A binder to this site faced two chemical demands at once. The target, an NF045616 family extracytoplasmic (lipo)protein from Acinetobacter, presented strands bearing both nonpolar and aromatic side chains (Leu55, Phe57, Tyr67) and acidic ones (Glu106, Asp114). The former favor being shielded from water, whereas the latter are costly to bury without a polar partner.

Target sequence: MKIYFLTILSSFFVLSIGCAQPINHELKIGIKNSDHLCLFTENSKTYLDETNSFLVFISEIQVQGGYIHIYSREYKNRKFPINEKDCIPIPLSAIKFNTPYSINLETNKNFTTDICVNNTENKIKVEYLVAGKLNCS

Starting nanobody (VHH) sequence: EVQLVESGGGLVQAGGSLGLSCSASGLISSILYVGWYRQAPGKQREFVARIYVGDITRYADTVKGRFTISRDNAKNTVYLQMNSLKPEDTAVYYCSSIGYPYIEYWGQGTLVTVSS

The two are predicted to dock like this:
């Protein structure tokens, strides 16, 4: 029996049990009517907490790693946006093109994605950003 | 890395008040929100309150109106003011943060005991 392995795993295990695992879940972003972002989860295992509400908030990501709050809204007694047809619409006027945003939908889980919105020749596209890279194309 | 340290736990009579603090250090500019969670003996850890960038707050229904989350950016500290305490508020209270790239950090916890 490898007691040393258990001791090492116990220390790491304490961090893993009582501490942070990445808990963010993927948030999906569509475009609705060429003038709104459309936020949905594609996650049917989500339950509202006891508040029966969820929060949408959007922050501009700064180059140095800070955030500037730009938008928030709490939704109560609203159908949770699992499918795109039930999405939360966010007007594109709330954001700037070619600017990185952290978009969050918070309930019993944190659904998040980092995006830029590009507009090239009237073609609006969502660019999903990768961890550690905050560049818009 | 973000490091979180809770303080302010202790024994308090039912109906009393207690203030908790969560001091953050390290890459604190990356923090998107800070939350308080609690775990009573034999129960799952539960959400208590969160404060987000822009000072938006959320509360569990069981504490709404009794607890207040706030922060002091100059001290990099998040507070939980707990008023009208009940025996069912007895728990270990944990501070947690999420920041880019969505890593969750936890403090070690501080015990709050509310006696009848």
């Amino acid at each position: 029996m490898k007691i040393y392995f258990l001791t090492i795993l116990s220390s790491f295990f304490v961090l893993s049990i009582g501490c942070a695992q990445p808990i963010n879940h993927e948030l999906k972003i569509g475009i609705k009517n060429s003038d709104h972002l459309c936020l949905f989860t594609e996650n049917s295992k989500t339950y509202l907490d006891e508040t029966n509400s969820f929060l949408v908030f959007i922050s501009e990501i700064q180059v140095q790693g800070g955030y500037i709050h730009i938008y928030s809204r709490e939704y109560k007694n609203r159908k949770f946006p699992i499918n795109e047809k039930d999405c939360i619409p966010i007007p594109l006027s709330a954001i700037k093109f070619n600017t990185p945003y952290s978009i969050n939908l918070e309930t019993n889980k944190n659904f998040t994605t980092d995006i830029c919105v590009n507009n090239t020749e009237n073609k609006i596209k969502v660019e999903y950003l990768v961890a550690g890279k905050l560049n818009c194309s | 890395e973000v490091q979180l340290v809770e303080s302010g736990g202790g024994l308090v009579q039912a109906g009393g008040s207690l203030g908790l603090s969560c001091s953050a250090s390290g890459l604190i500019s990356s923090i998107l929100y800070v939350g308080w969670y609690r775990q009573a003996p034999g129960k799952q850890r539960e959400f208590v309150a969160r404060i987000y960038v822009g000072d938006i707050t959320r509360y569990a229904d069981t504490v709404k109106g009794r607890f207040t989350i706030s922060r002091d950016n100059a001290k990099n500290t998040v507070y939980l003011q707990m008023n009208s305490l009940k025996p069912e508020d007895t728990a270990v209270y944990y501070c947690s943060s999420i920041g880019y790239p969505y890593i969750e950090y936890w403090g070690q916890g501080t015990l709050v005991t509310v006696s009848s």

Residues were numbered sequentially along each chain, not by an antibody scheme. All structures and effects on binding were computed predictions, not measurements.

In the starting model, the binder's Leu32 lay against target Phe57 and Tyr67, while its Tyr33, Arg50 and Tyr52 gathered around target Glu106. From CDR3, Tyr100 reached target Tyr67 and Leu134, and Tyr102 reached target Asp114. Each step altered the working design, the best one found up to that point.

## Step 1: E104D

E104D, in CDR3, ranked lower than the starting design. Glu104 had rested against target Ile23, whereas aspartate, with the same charge but one methylene fewer, made no lasting contact. Binder Tyr100 also left target Tyr67, although Arg50 gained a hydrogen bond to the backbone of target Thr107. The shorter reach was a plausible cause, and the change was dropped.

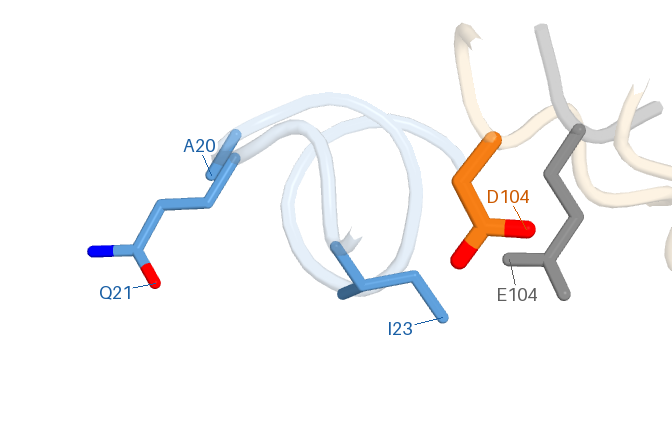
E104D near target Ala20, Gln21 and Ile23, with the old side chain in gray, the new one in orange and target residues in blue. Throughout, dashed lines are the polar contacts of just the one model drawn; the text goes by what most predictions agree on, which may be fewer bonds.

## Step 2: L32Y

The CDR1 change L32Y was predicted to impair binding severely. Leu32 had fitted against target Phe57 and Tyr67, but with tyrosine the complex could not be modelled reliably. A larger, rigid ring may not have fitted beside those aromatic residues. Leucine was retained.

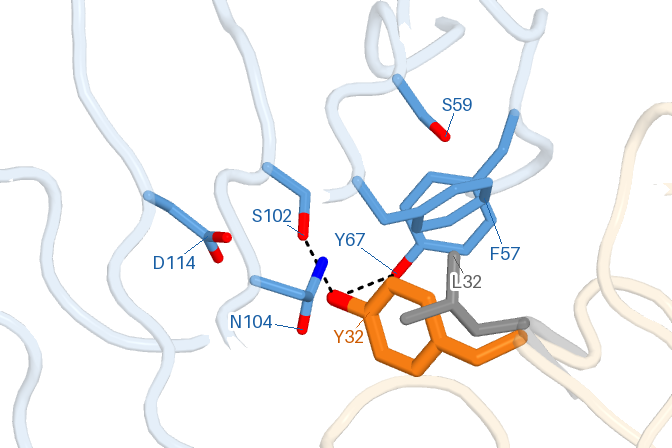
L32Y among target residues including Phe57, Ser59 and Tyr67.

## Step 3: S96E

S96E, at the base of CDR3, ranked higher and entered the working design. Neither serine nor glutamate touched the target consistently. The only new contact lay elsewhere, between binder framework Phe47 and target Thr51, so the contacts offered no clear explanation.

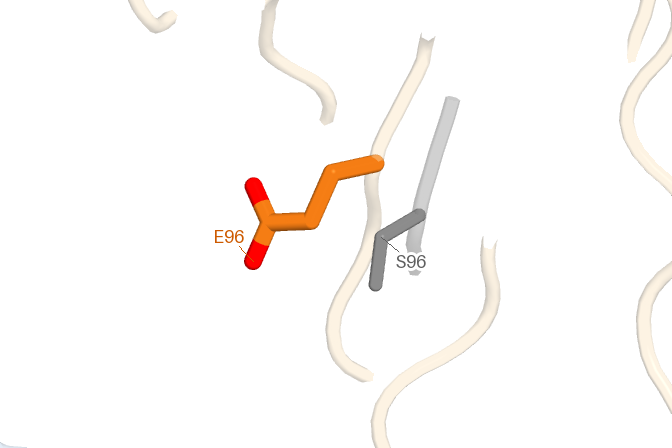
S96E, with no target residue near enough to be drawn.

## Step 4: R50N and P101G

Together, R50N in CDR2 and P101G in CDR3 ranked far lower, and neither was kept. Arg50 had formed a salt bridge with target Glu106, while Pro101 had only grazed target Pro22 and Asn24. No dependable binding mode emerged for the variant. Asparagine could not replace the positive charge and glycine may have loosened the loop, but the two effects could not be separated.

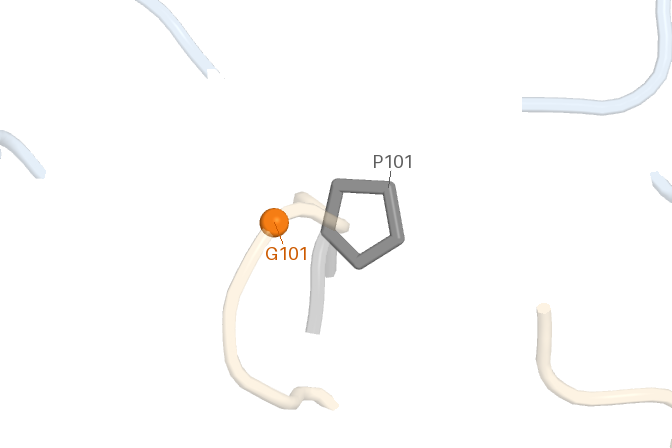
P101G, with no target residue within drawing range.

## Step 5: Y33E

Y33E in CDR1 was predicted to weaken binding sharply and was discarded. The ring of Tyr33 had lain against target Glu106, and with glutamate the binder's placement became uncertain. The change removed an aromatic surface and introduced a carboxylate near an existing one, so repulsion probably contributed.

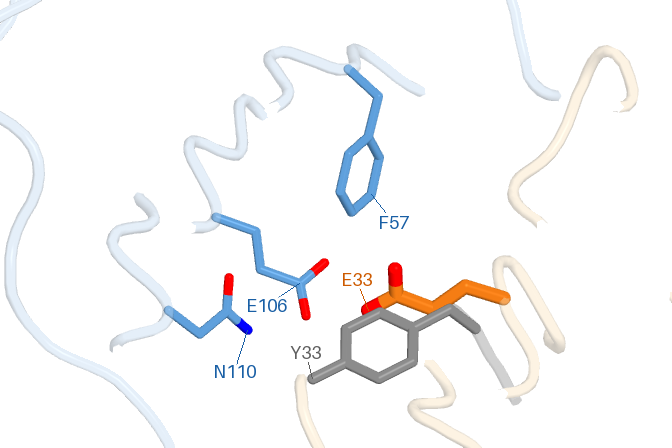
Y33E beside target Phe57, Glu106 and Asn110.

## Step 6: L32M and Y102W

Combining L32M in CDR1 with Y102W in CDR3 ranked far below the working design. Met32 touched target Phe57 as well as Tyr67, which leucine had already contacted. Trp102 stayed against target Asn24 and Thr112 but lacked the tyrosine's hydrogen bonds to target Ser102, Asp114 and the Ile23 backbone. Binder Ile98 also left target Asn110. The lost polar contacts were the likelier cause, though neither change was tested alone. Both were dropped.

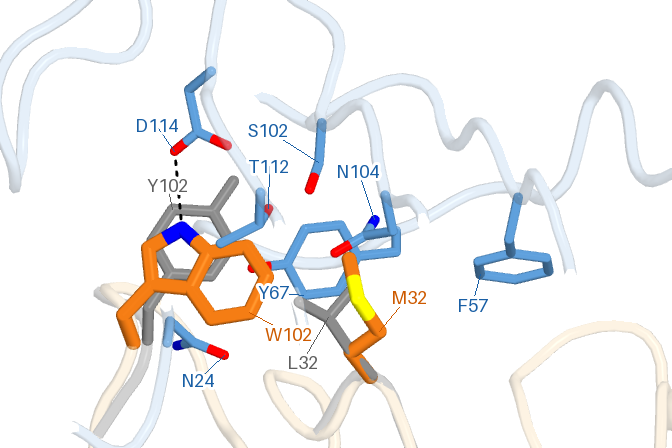
Y102W and L32M, with the old binder laid onto the new pose, near target Asn24, Phe57, Tyr67, Thr112 and Asp114.

## Step 7: P101I

With P101I in CDR3, the design ranked lower. Isoleucine reached target Ala131, in place of proline's faint contacts with target Pro22 and Asn24. However, binder Phe47, Ile98 and Tyr100 lost their contacts with target Thr51, Asn110 and Tyr67, respectively. The local gain apparently did not offset these losses, and proline stayed.

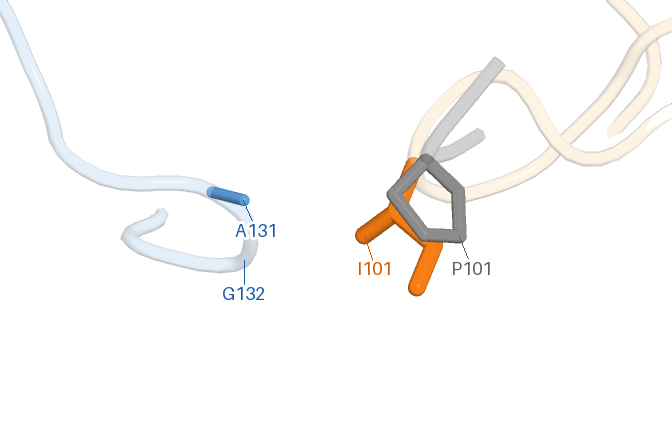
P101I next to target Ala131 and Gly132.

## Step 8: P101F

P101F, at the same position, left the ranking essentially unchanged and was not adopted. Phenylalanine lay against target Gly132 and Leu134, and the binder settled differently. Its Val53 and Ile56 gained target Phe57, while its Phe47, Val53 and Arg58 lost contacts with target Thr51 or His69. A large side chain could thus be accommodated here, but it seemed only to trade one set of contacts for another.

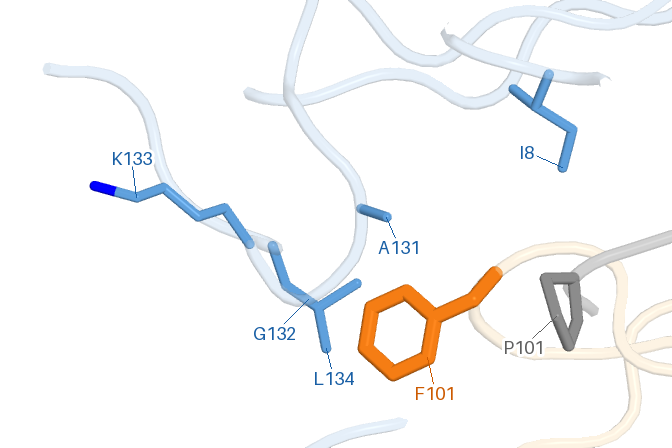
P101F near target Ala131, Gly132, Lys133 and Leu134.

## Step 9: S30T and Y102H

S30T in CDR1, paired with Y102H in CDR3, ranked about level with the working design. Thr30, like serine, only skimmed the target around Tyr67. His102 kept a hydrogen bond to target Asp114 and contacted Thr112 and Thr113, but lost the bonds to target Ser102 and Ile23. The binder shifted, gaining contacts with target Ile23 and Phe57 while its Arg58 lost a salt bridge to target Asp49. Gains and losses appeared to balance, and neither change was kept.

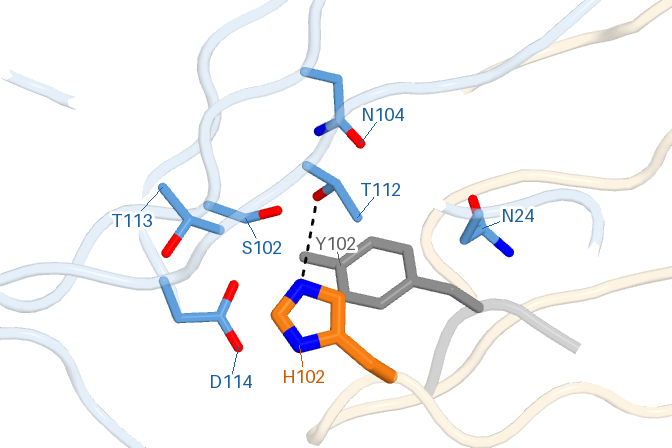
Y102H near target Asn24, Ser102, Thr112, Thr113 and Asp114.

## Step 10: S30G and Y102R

At the same two positions, S30G with Y102R was predicted to improve binding, and both were carried forward. Gly30 made only light contact with target Gly65, Gly66 and Tyr67. Arg102 replaced the tyrosine's hydrogen bonds with a salt bridge to target Asp114 and a hydrogen bond to the backbone of target Thr112.

The binder again moved, bringing its Tyr37, Phe47 and Val53 against target Ile23, Asn108 and Phe57, respectively, at the expense of contacts including the Arg58 salt bridge to target Asp49. Charge pairing with Asp114 was a reasonable explanation for the gain, although a contribution from Gly30 could not be excluded.

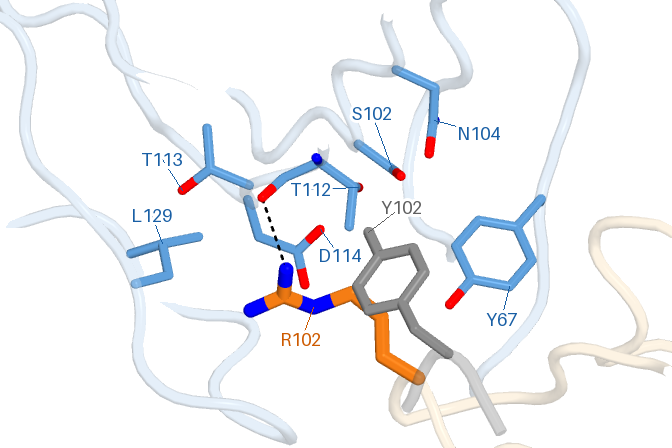
Y102R among target residues including Thr112, Thr113 and Asp114.

## Step 11: G99L

G99L in CDR3 had no appreciable effect on the ranking. Leucine, like glycine, scarcely reached target Tyr67, so the added nonpolar surface found no real partner. The working design kept glycine.

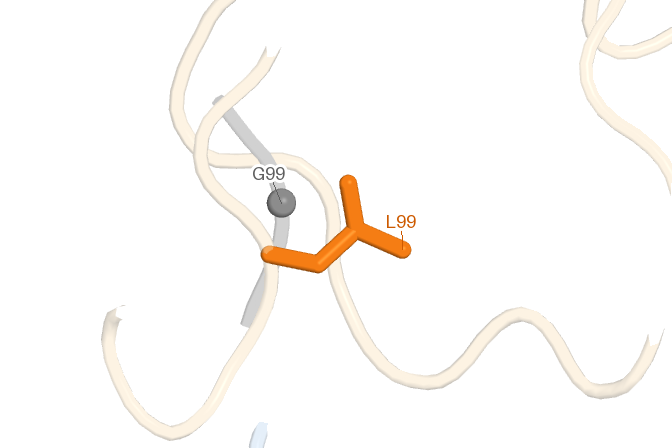
G99L, with no target residue close enough to be shown.

## Step 12: I56L and E104R

I56L in CDR2 and E104R in CDR3 together ranked far lower and were discarded. Ile56 had sat against target Phe57 and His69, whereas leucine only brushed target Leu55 and Ser72. Arg104 hydrogen-bonded to target Asn24, which glutamate had hardly reached. The binder was displaced, and its Tyr37, Phe47 and Val53 lost target Ile23, Asn108 and Tyr67. Either the altered branching or the charge reversal could have been responsible.

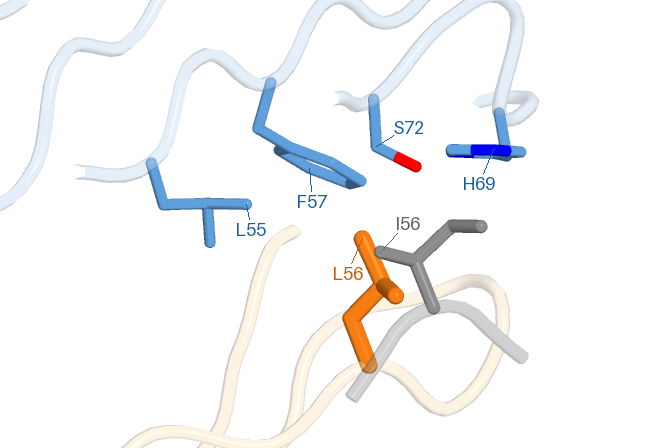
I56L near target Leu55, Phe57, His69 and Ser72.

## Step 13: G30N and I56S

The pair G30N (CDR1) and I56S (CDR2) was predicted to impair binding. Asn30 made firmer contact with target Gly66 than glycine had, but Ser56 lost target Phe57 and His69 and found no replacement. A small polar side chain probably covered these rings poorly, although its effect was not isolated. The working design stood.

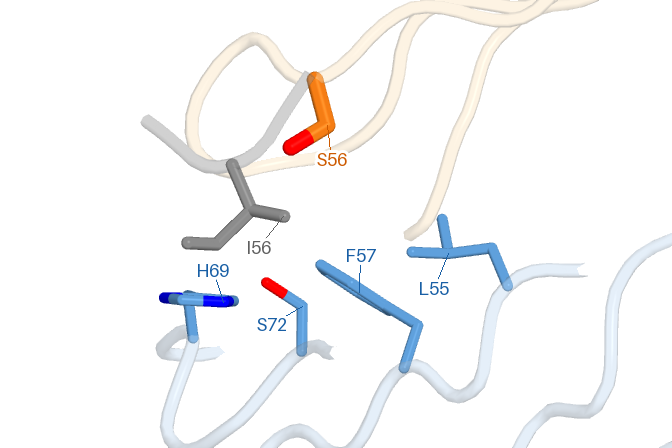
I56S with target Leu55, Phe57, His69 and Ser72.

## Step 14: I56H and Y100M

A large drop in rank followed I56H in CDR2 with Y100M in CDR3. His56 contacted target Leu55 instead of Phe57 and His69. Met100 preserved much of the tyrosine's packing, against target Ile61, Gly65, Tyr67 and Leu134, but could not supply its hydrogen bond to the backbone of target Gly132. Elsewhere, binder Asp61 came close to the like-charged target Asp49. Both changes removed contacts, so neither could be singled out, and neither was kept.

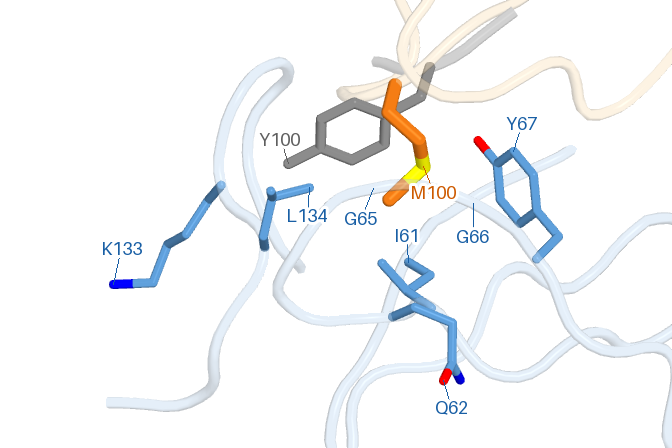
Y100M among target residues including Ile61, Gly65, Tyr67 and Leu134.

## Step 15: G54M

G54M in CDR2 ranked far lower. Methionine reached target His69 and Ser72, where glycine had only grazed His69. Its neighbors fared worse: binder Val53 lost target Tyr67, and Ile56 lost target Phe57 and His69. The added bulk may have pushed the loop off the aromatic surface, or the turn may have needed glycine's backbone freedom. Gly54 was retained.

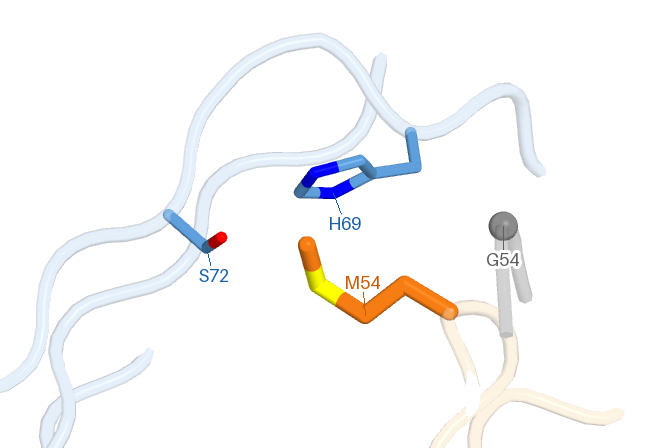
G54M beside target His69 and Ser72.

## Step 16: Y52E

Predicted binding was greatly impaired by Y52E in CDR2, which was dropped. Tyr52 had spanned target Leu55, Phe57 and Glu106. Glutamate kept only the Phe57 contact and placed its negative charge near Glu106, while binder Arg58 lost a hydrogen bond to target Ser53. As at position 33, an acid seemed a poor substitute for a ring beside this carboxylate.

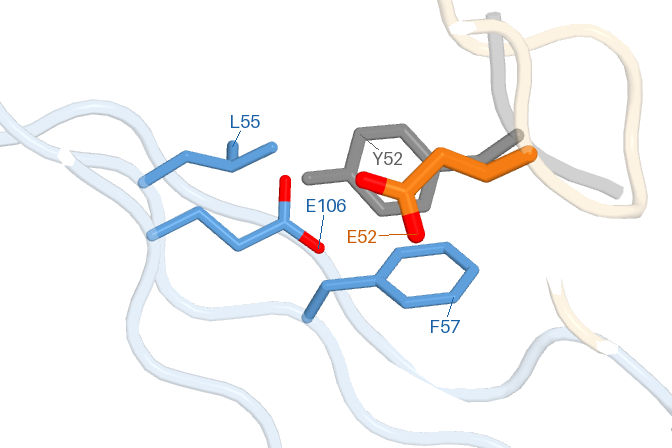
Y52E near target Leu55, Phe57 and Glu106.

## Step 17: G99I

G99I in CDR3 ranked higher and was adopted. Isoleucine itself had only marginal contact with target Tyr67, as glycine had. Elsewhere, binder Gly30 gained a backbone-to-backbone hydrogen bond with target Gly65, and Glu96 gained a hydrogen bond to target Asn24, while Asp61 left target Thr51. Since leucine had brought no benefit here, β-branching may have helped by restraining the loop, though the contacts did not establish this.

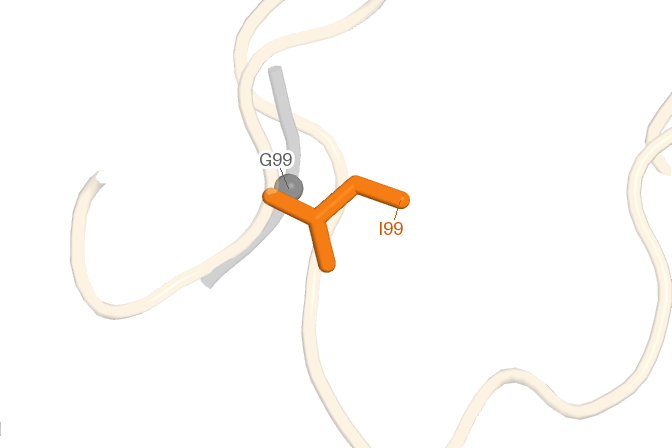
G99I, with no target residue near enough to appear.

## The resulting design

The best design carried S30G, S96E, G99I and Y102R. It ranked far above the starting nanobody, and its interface was predicted with confidence.

Final sequence: EVQLVESGGGLVQAGGSLGLSCSASGLISGILYVGWYRQAPGKQREFVARIYVGDITRYADTVKGRFTISRDNAKNTVYLQMNSLKPEDTAVYYCESIIYPRIEYWGQGTLVTVSS

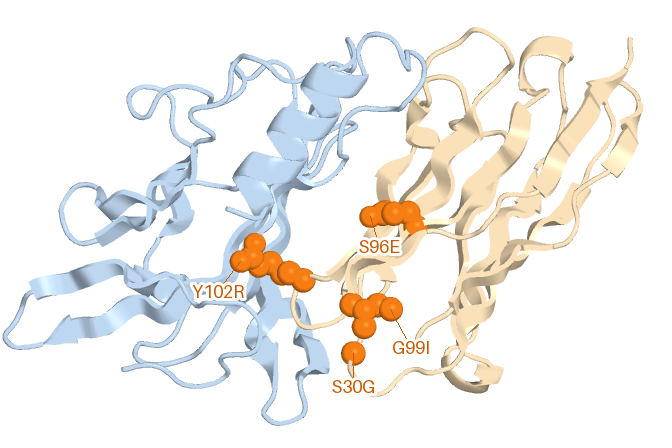
The whole final complex, with the target in pale blue, the binder in pale orange and the side chains that differ from the start as orange spheres.

## What the predictions favored

On the target's aromatic surface around Phe57, Tyr67 and His69, the predictions favored moderately sized aliphatic side chains: binder Leu32, Val53 and Ile56, with glycine at position 54. Added bulk at 32 or 54 was disfavored. Every variant replacing Ile56 also ranked lower, although each carried a second change. Binder Tyr100 combined packing against target Ile61, Tyr67 and Leu134 with a hydrogen bond to the Gly132 backbone.

The target's acids were best matched by positive charge. In the final model, binder Arg50 and Arg58 paired with target Glu106, and Arg102 with target Glu26 and Asp114. Tyrosines were preferred at binder positions 33 and 52, where glutamate was strongly disfavored. Acidic side chains did have a place elsewhere, since binder Glu96 and Glu104 both hydrogen-bonded to target Asn24, and aspartate at 104 had ranked lower.

Within CDR3, the predictions favored isoleucine at 99 despite its slight contact, and no tested replacement improved on Pro101. Overall, they argued against acids beside target Glu106, against leaving target Asp114 without a polar partner, and against larger side chains that gained a local contact at their neighbors' expense.